The target was a response regulator receiver domain-containing protein from Hyphomicrobiales.

Target sequence: MVGGARGCKVLVVDDESLVVMLIEDMLGELGHEMTASAAHLDRALELARNHEFDLAILEINLAGKSIHPVARALKDRNIAFVFASGYDSSDILSEFEDTPIVGKPFEIERLAEAISRALSMNGRAI

Starting minibinder sequence: PREFYARVRTYLALFRITFERIRKTRPDSARDRERRIRRIRILIKALRELIEYIREYRRRRRR

Co-folded model of the target and the binder:
């Protein structure tokens, strides 16, 4: 299957602008589009509750704060998401054990696999 | 100290990944030229951020 229907609008939540730039570049190559980003928890929550997108990529430890409220808001809206695990943590949010996790720094193939898993898991929930 | 080395290793891996993506761009494609420029900007930013991180780490240790 070539091209077409896979373009996701993506929210990226990460407090490091370098990581956001890299993720945006990889998303573009995968045929997706980063339509929103947030570096702080309050902005991320606002976007998670109010913004329209198909998928989110969430840094687990956002400037020392837990990403849990954002993930919960997304789960309540049935929006697919993956976690990005940083270099300062072991990467586990126990409440979201089934959520795909990508270890930073990640290659585009790892990101693509995680996205595919998240969308597949979420496609069953209405 | 473990966090420091892990973070330095992460930046080095980011350099490698981004550099390989630059190498995959075609030199005579305008679209790929824009991608290459963007990716070079990422490398420059990563280098600046790594340098600042190392400097800040050294400052904290001197106390």
């Amino acid at each position: 299957m070539v091209g077409g229907a896979r373009g996701c609008k993506v929210l990226v939540v990460d407090d490091e602008s370098l990581v956001v730039m890299l993720i945006e570049d990889m998303l573009g190559e995968l045929g997706h589009e980063m339509t929103a980003s947030a570096a702080h928890l309050d902005r991320a929550l606002e976007l998670a509750r109010n913004h329209e997108f198909d998928l989110a990529i969430l840094e687990i430890n956002l400037a020392g704060k837990s990403i849990h409220p954002v993930a919960r808001a997304l789960k309540d809206r049935n929006i697919a998401f993956v976690f990005a695990s940083g270099y300062d943590s072991s990467d586990i949010l126990s409440e979201f054990e089934d959520t795909p996790i990508v270890g930073k720094p990640f290659e585009i193939e790892r990101l693509a696999e995680a996205i595919s898993r998240a969308l597949s898991m979420n496609g069953r929930a209405i | 100290p473990r966090e420091f080395y892990a973070r330095v290793r992460t930046y080095l891996a980011l350099f490698r990944i981004t550099f390989e993506r630059i190498r995959k761009t075609r030199p005579d494609s305008a679209r790929d030229r824009e991608r290459r420029i963007r990716r070079i900007r990422i490398l420059i930013k990563a280098l600046r951020e790594l340098i600042e991180y190392i400097r800040e780490y050294r400052r904290r240790r001197r106390r």

Every structure and binding outcome described here was computed rather than measured.

## Variant 1: Arg38Lys

Under Arg38Lys, the predicted interface became weaker than in the starting design, our first template. Arg38, on the binder's second helix, had formed a salt bridge with target Asp25. Lysine kept the charge, yet the variant could not be placed reliably on the target. Arginine's longer reach and broader hydrogen-bonding group may have mattered, and it was retained.

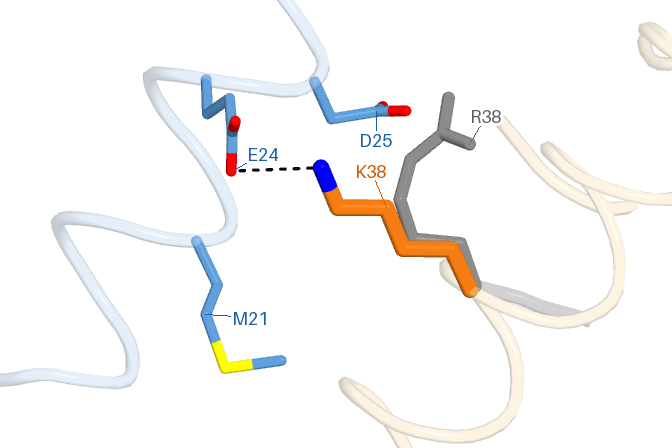
Arg38Lys near target Met21, Glu24 and Asp25, with the old side chain gray, the new one orange and target residues blue. Dashes in these pictures mark polar contacts in a single prediction; the discussion ignores those that don't recur across predictions.

## Variant 2: Thr10Phe/Arg31Glu/Lys45Leu

The model said Thr10Phe/Arg31Glu/Lys45Leu greatly strengthened the interface. On the first helix, Thr10 had only grazed target Pro105, whereas phenylalanine lay against target Glu16, Val19, Tyr87, Lys104 and Pro105. On the second, Leu45 gave up lysine's hydrogen bond to target Ser17 but still met target Leu18 and Met21, suitable partners for a nonpolar side chain. Position 31 made no lasting contact in either form.

Binder Ala6 also reached target Tyr87, and binder Ile17 reached target Phe106. The ring was a plausible source of the gain, but the three swaps were tested together, and all entered the template.

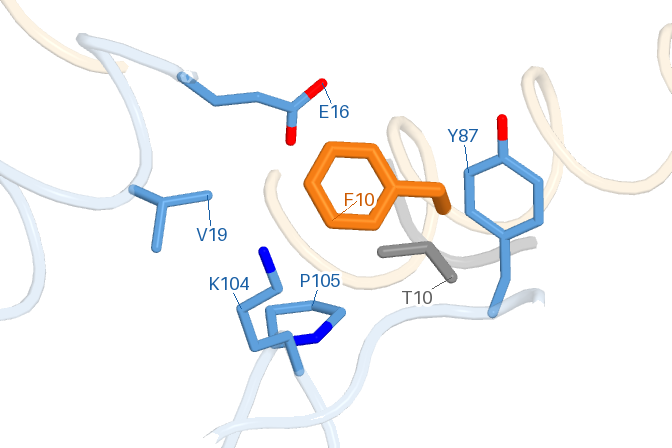
Thr10Phe with target Glu16, Val19, Tyr87, Lys104 and Pro105.

## Variant 3: Thr18Val

With Thr18Val in place, the target was predicted to be engaged better than by the template. Both side chains only brushed target Leu22 from the first helix, and binder Phe10 lost its contact with target Glu16, so the contacts did not explain the gain. Trading a hydroxyl for a methyl may have suited the nonpolar neighbor. Val18 was carried forward.

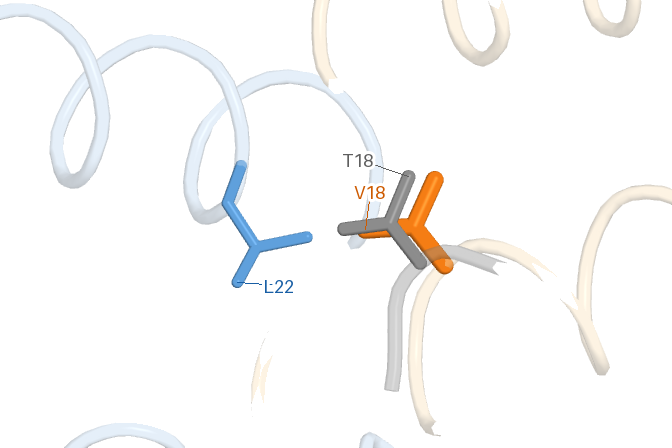
Thr18Val beside target Leu22.

## Variant 4: Phe10Met

The computed outcome of Phe10Met was a large loss of engagement. Phenylalanine had covered target Val19, Tyr87, Lys104 and Pro105, while methionine held only Tyr87. Binder Leu14 also lost target Pro105. This single swap suggested that a flexible nonpolar chain could not replace a broad, rigid ring here. Phe10 stayed.

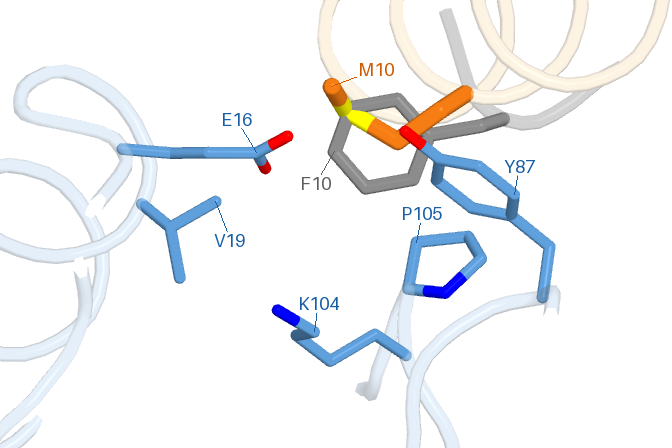
Phe10Met among target Glu16, Val19, Tyr87, Lys104 and Pro105.

## Variant 5: Phe10Leu/Arg16Leu/Val18Ile

Phe10Leu/Arg16Leu/Val18Ile produced much looser predicted binding than the template. Leu10 merely skimmed target Lys104. Leu16 gave up arginine's salt bridge with target Glu107, and binder Ile17 lost that glutamate too. Ile18 did settle against target Leu22, but any benefit was presumably outweighed by losing the ring, the charge or both. None of the swaps was kept.

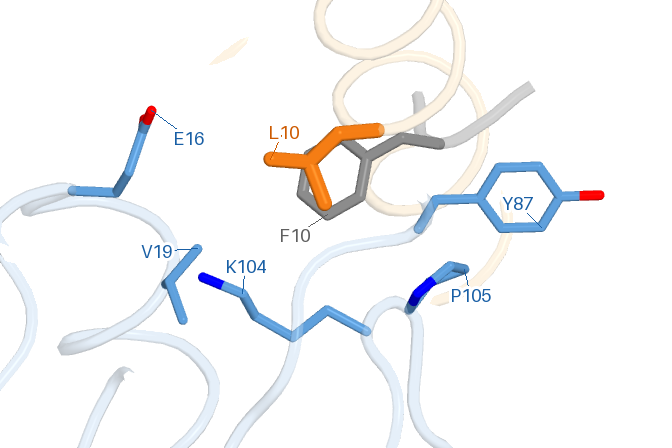
Phe10Leu with target Glu16, Val19, Tyr87, Lys104 and Pro105.

## Variant 6: Ala13Glu/Leu14Phe

Against the template, Ala13Glu/Leu14Phe likely won on binding. Glu13 rested on target Pro105, as alanine had. Phe14 kept leucine's contacts with target Leu18 and Leu22, though here it missed Pro105. With no new partners, the reason was unclear; the larger ring may have covered the two leucines more fully. Both first-helix swaps joined the template.

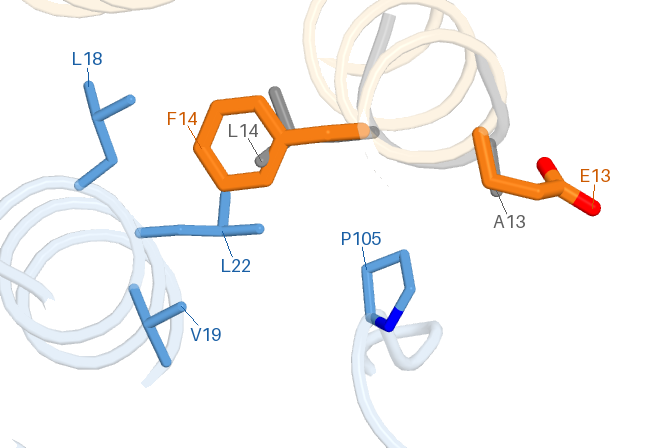
Ala13Glu/Leu14Phe near target Leu18, Val19, Leu22 and Pro105.

## Variant 7: Arg21Leu

Under Arg21Leu, the modelled interface became stronger. Arginine had formed salt bridges from the first helix to target Asp25 and Glu29 while leaning on target Met26. Leucine kept only the methionine contact, but binder Val18 now nestled against target Leu22, and binder Lys24 paired with target Glu109. A compact nonpolar residue perhaps let this part of the helix seat better, repaying the lost salt bridges. Leu21 was adopted.

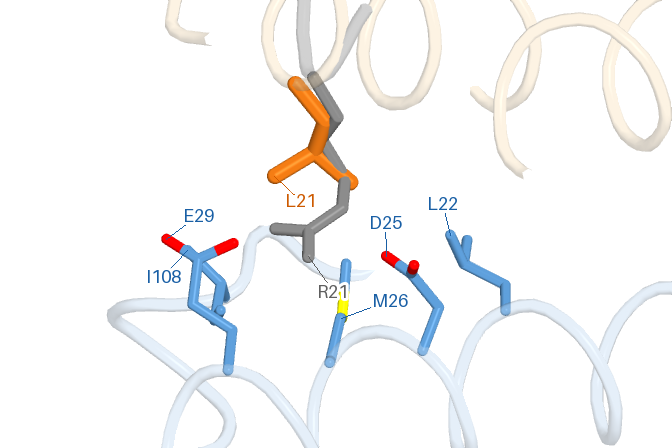
Arg21Leu among target Leu22, Asp25, Met26, Glu29 and Ile108.

## Variant 8: Arg23Leu

The model said Arg23Leu left the interface about as strong as before. Neither side chain at this first-helix position held the target. Binder Glu20 came near the like-charged target Glu107, at no evident cost. The template was unchanged.

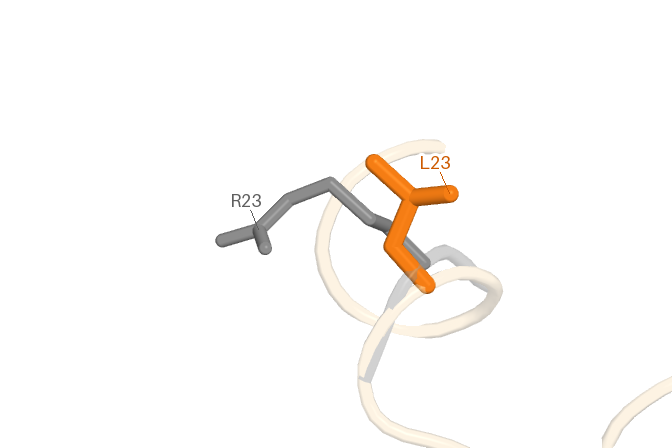
Arg23Leu, with no target residue close enough to draw.

## Variant 9: Arg39His/Leu45Gln/Ala46Gln

With Arg39His/Leu45Gln/Ala46Gln in place, predicted engagement was far worse than with the template. On the second helix, Arg39 had bridged target Asp25 and Glu29, Leu45 had met target Met21, and Ala46 had met target Leu18. The variant had no dependable bound arrangement, so its contacts could not be read. Histidine, usually neutral, and two polar amides facing a greasy surface were all plausible liabilities. All were discarded.

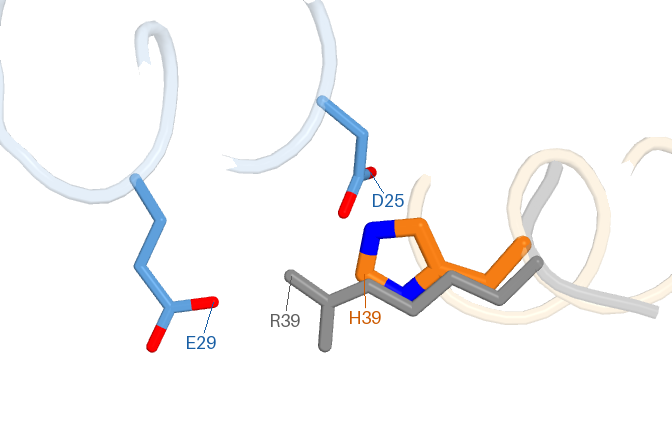
Arg39His near target Asp25 and Glu29, with the variant laid onto the template's pose.

## Variant 10: Glu3Trp/Arg7Lys

The computed outcome of Glu3Trp/Arg7Lys was essentially no change in engagement. Near the binder's N-terminus, Glu3 had brushed target Tyr87, and tryptophan found no stable partner. Lys7 preserved arginine's salt bridge with target Glu16 and added contact with Tyr87. Either positive residue seemed to serve, and the template stood.

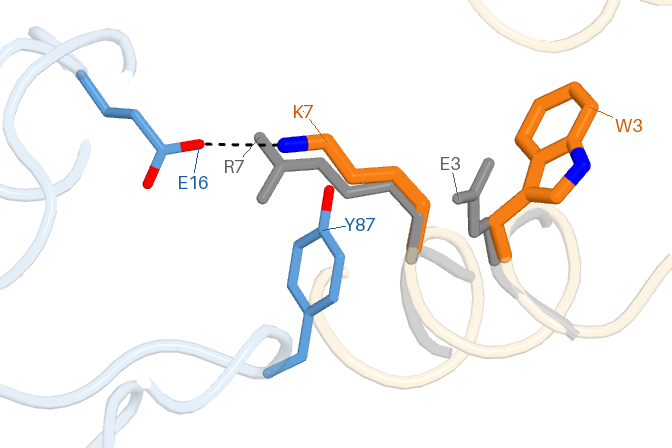
Glu3Trp/Arg7Lys near target Glu16 and Tyr87.

## Variant 11: Phe4Tyr

Phe4Tyr produced predicted binding roughly equivalent to the template's. Neither ring, early in the first helix, made sustained contact, so the added hydroxyl apparently had nothing to gain from the target. Phe4 remained.

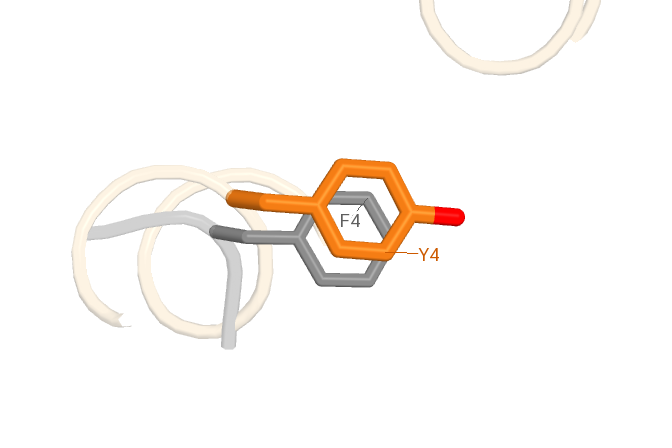
Phe4Tyr, with no target residue within drawing range.

## Variant 12: Glu3Asp/Glu13Phe/Phe14Tyr

Against the template, Glu3Asp/Glu13Phe/Phe14Tyr likely lost on binding, by a wide margin. Asp3 grazed target Tyr87 as before. Phe13 spread from target Pro105 onto Phe106 and Glu107, but binder Ile17 lost Pro105 and Phe106. Phe14 had touched target Leu18, Leu22 and Pro105 in this template; tyrosine kept only Leu22.

Binder Val18 also left target Leu22, although binder Tyr11 and Ile42 gained target Leu18 and Leu22, respectively. Crowding at position 13 or a hydroxyl in nonpolar surroundings could have shifted the helix. The swaps were dropped.

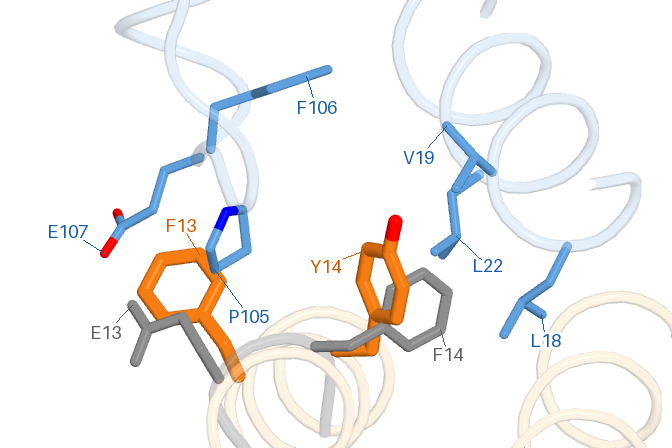
Glu13Phe/Phe14Tyr with target Leu18, Val19, Leu22, Pro105, Phe106 and Glu107.

## Variant 13: Phe10Gly/Arg16Asn/Ala46Leu

Under Phe10Gly/Arg16Asn/Ala46Leu, the predicted interface became much weaker. Glycine, which also tends to destabilize helices, lost the ring's contacts with target Lys104 and Pro105. Asn16 lost the salt bridge with target Glu107. Leu46 met target Leu18 as alanine had, and binder Leu45 joined it, while binder Phe14 exchanged Leu18 for Lys104. The result fitted the earlier losses at position 10 without isolating it. The template was kept.

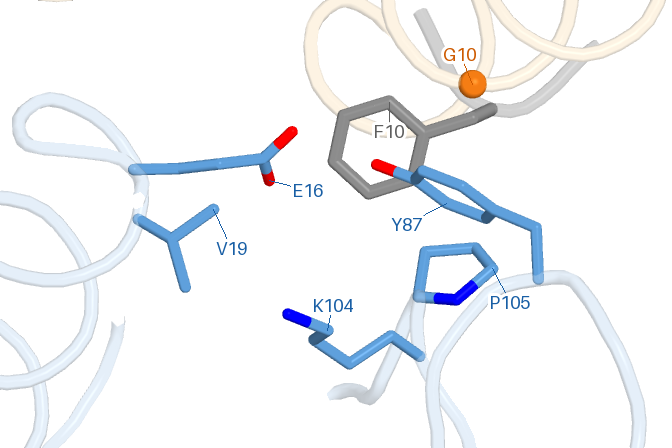
Phe10Gly with target Glu16, Val19, Tyr87, Lys104 and Pro105.

## Variant 14: Glu31Ile

The model said Glu31Ile left the interface intact. Like arginine and glutamate before it, isoleucine at this second-helix position had no regular target partner, suggesting that the site contributed little. Glu31 stayed.

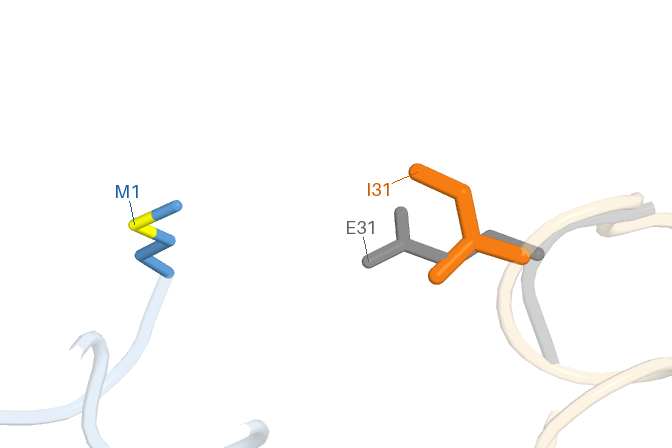
Glu31Ile with target Met1.

## Variant 15: Arg39Tyr

With Arg39Tyr in place, modelled engagement was far worse than with the template. Tyrosine still lay against target Asp25 and hydrogen-bonded to it, but the salt bridges to Asp25 and target Glu29 were gone. Binder Arg35 paired with Glu29 and binder Leu45 reached target Leu18, evidently without compensating. This single swap pointed to a need for positive charge at position 39, and arginine was retained.

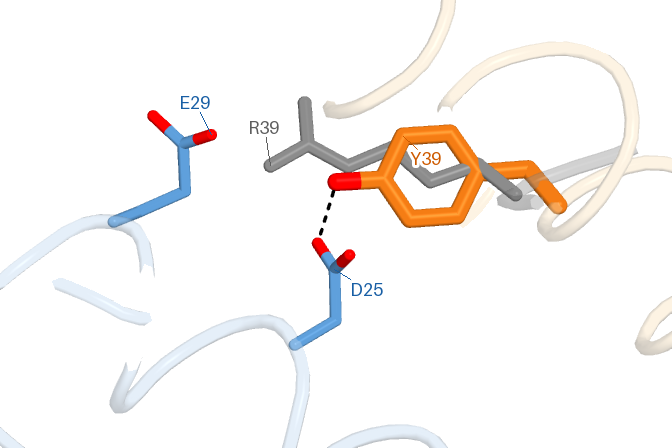
Arg39Tyr facing target Asp25 and Glu29.

## Variant 16: Lys24Arg

The predicted outcome of Lys24Arg was no appreciable change in engagement. Both residues formed a salt bridge from the first helix to target Glu109, so charge seemed to matter more than shape. Binder Leu21 gained target Ile108 without clear benefit. Lys24 remained.

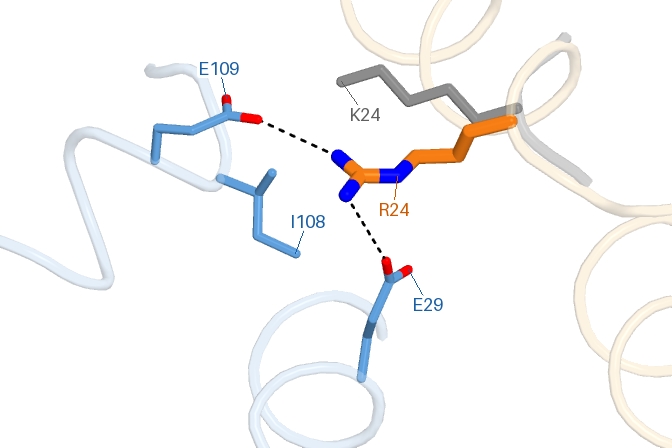
Lys24Arg near target Glu29, Ile108 and Glu109.

## Variant 17: Ala6Pro/Arg35Glu

Ala6Pro/Arg35Glu produced looser predicted binding than the template. Where alanine had skimmed target Tyr87, Pro6 made fuller contact and a backbone hydrogen bond. On the second helix, Arg35 had rested against target Glu29, and glutamate put a like charge beside it. Repulsion was a plausible cause, though proline might also have strained the first helix. Neither swap was kept.

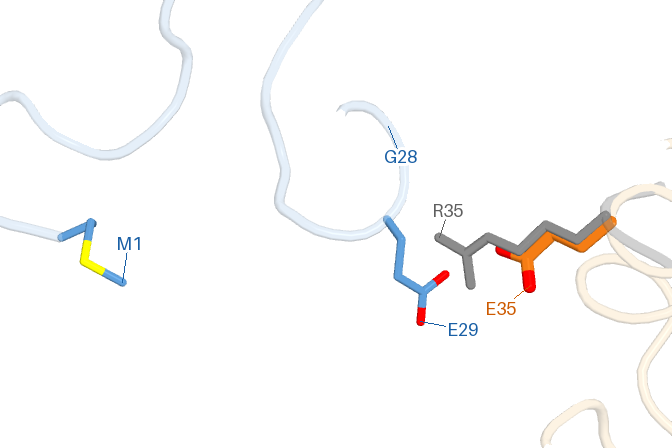
Arg35Glu near target Met1, Gly28 and Glu29.

## The resulting design

Variant 7 was the best overall, carrying Thr10Phe/Ala13Glu/Leu14Phe/Thr18Val/Arg21Leu/Arg31Glu/Lys45Leu. Its interface was confidently modelled, and its predicted binding was far better than the starting design's.

Final sequence: PREFYARVRFYLEFFRIVFELIRKTRPDSAEDRERRIRRIRILILALRELIEYIREYRRRRRR

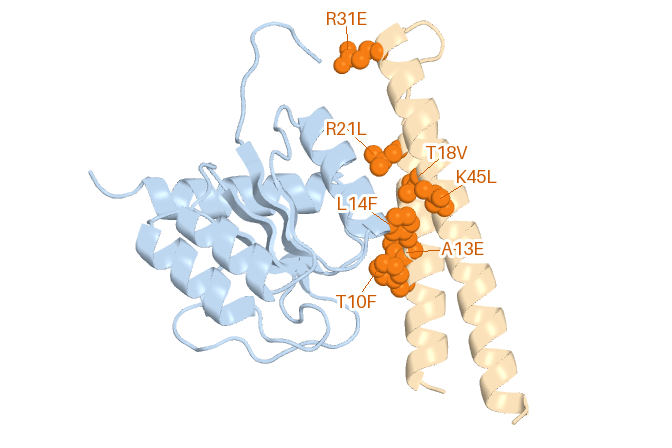
The final complex, with the target pale blue, the binder pale orange and side chains that differ from the start as orange spheres.

## What the target wanted

The predictions favored a nonpolar center. On the binder's first helix, Phe10, Phe14 and Ile17 gathered around target Pro105, with Phe14 also covering target Leu18 and Leu22. Val18 and Leu21 continued the strip over target Leu22 and Met26. From the second helix, Ile42 and Leu45 met target Met21, and Ala46 met target Leu18. Single swaps supported phenylalanine at 10, valine at 18 and leucine at 21.

Around that center, they favored positive residues facing the target's acids: binder Arg38 and Arg39 at Asp25, Arg39 and Arg35 at Glu29, and Arg16 at Glu107. Lysine or arginine seemed to serve at binder positions 7 and 24, opposite target Glu16 and Glu109. Binder positions 3, 4, 23 and 31 appeared tolerant.

The clearest things to avoid were losing the ring at binder position 10 and replacing Arg38 or Arg39. Phenylalanine at 13, tyrosine at 14, neutral residues at 16, glutamine at 45 or 46, proline at 6 and glutamate at 35 were also suspect, but were tested only in combinations.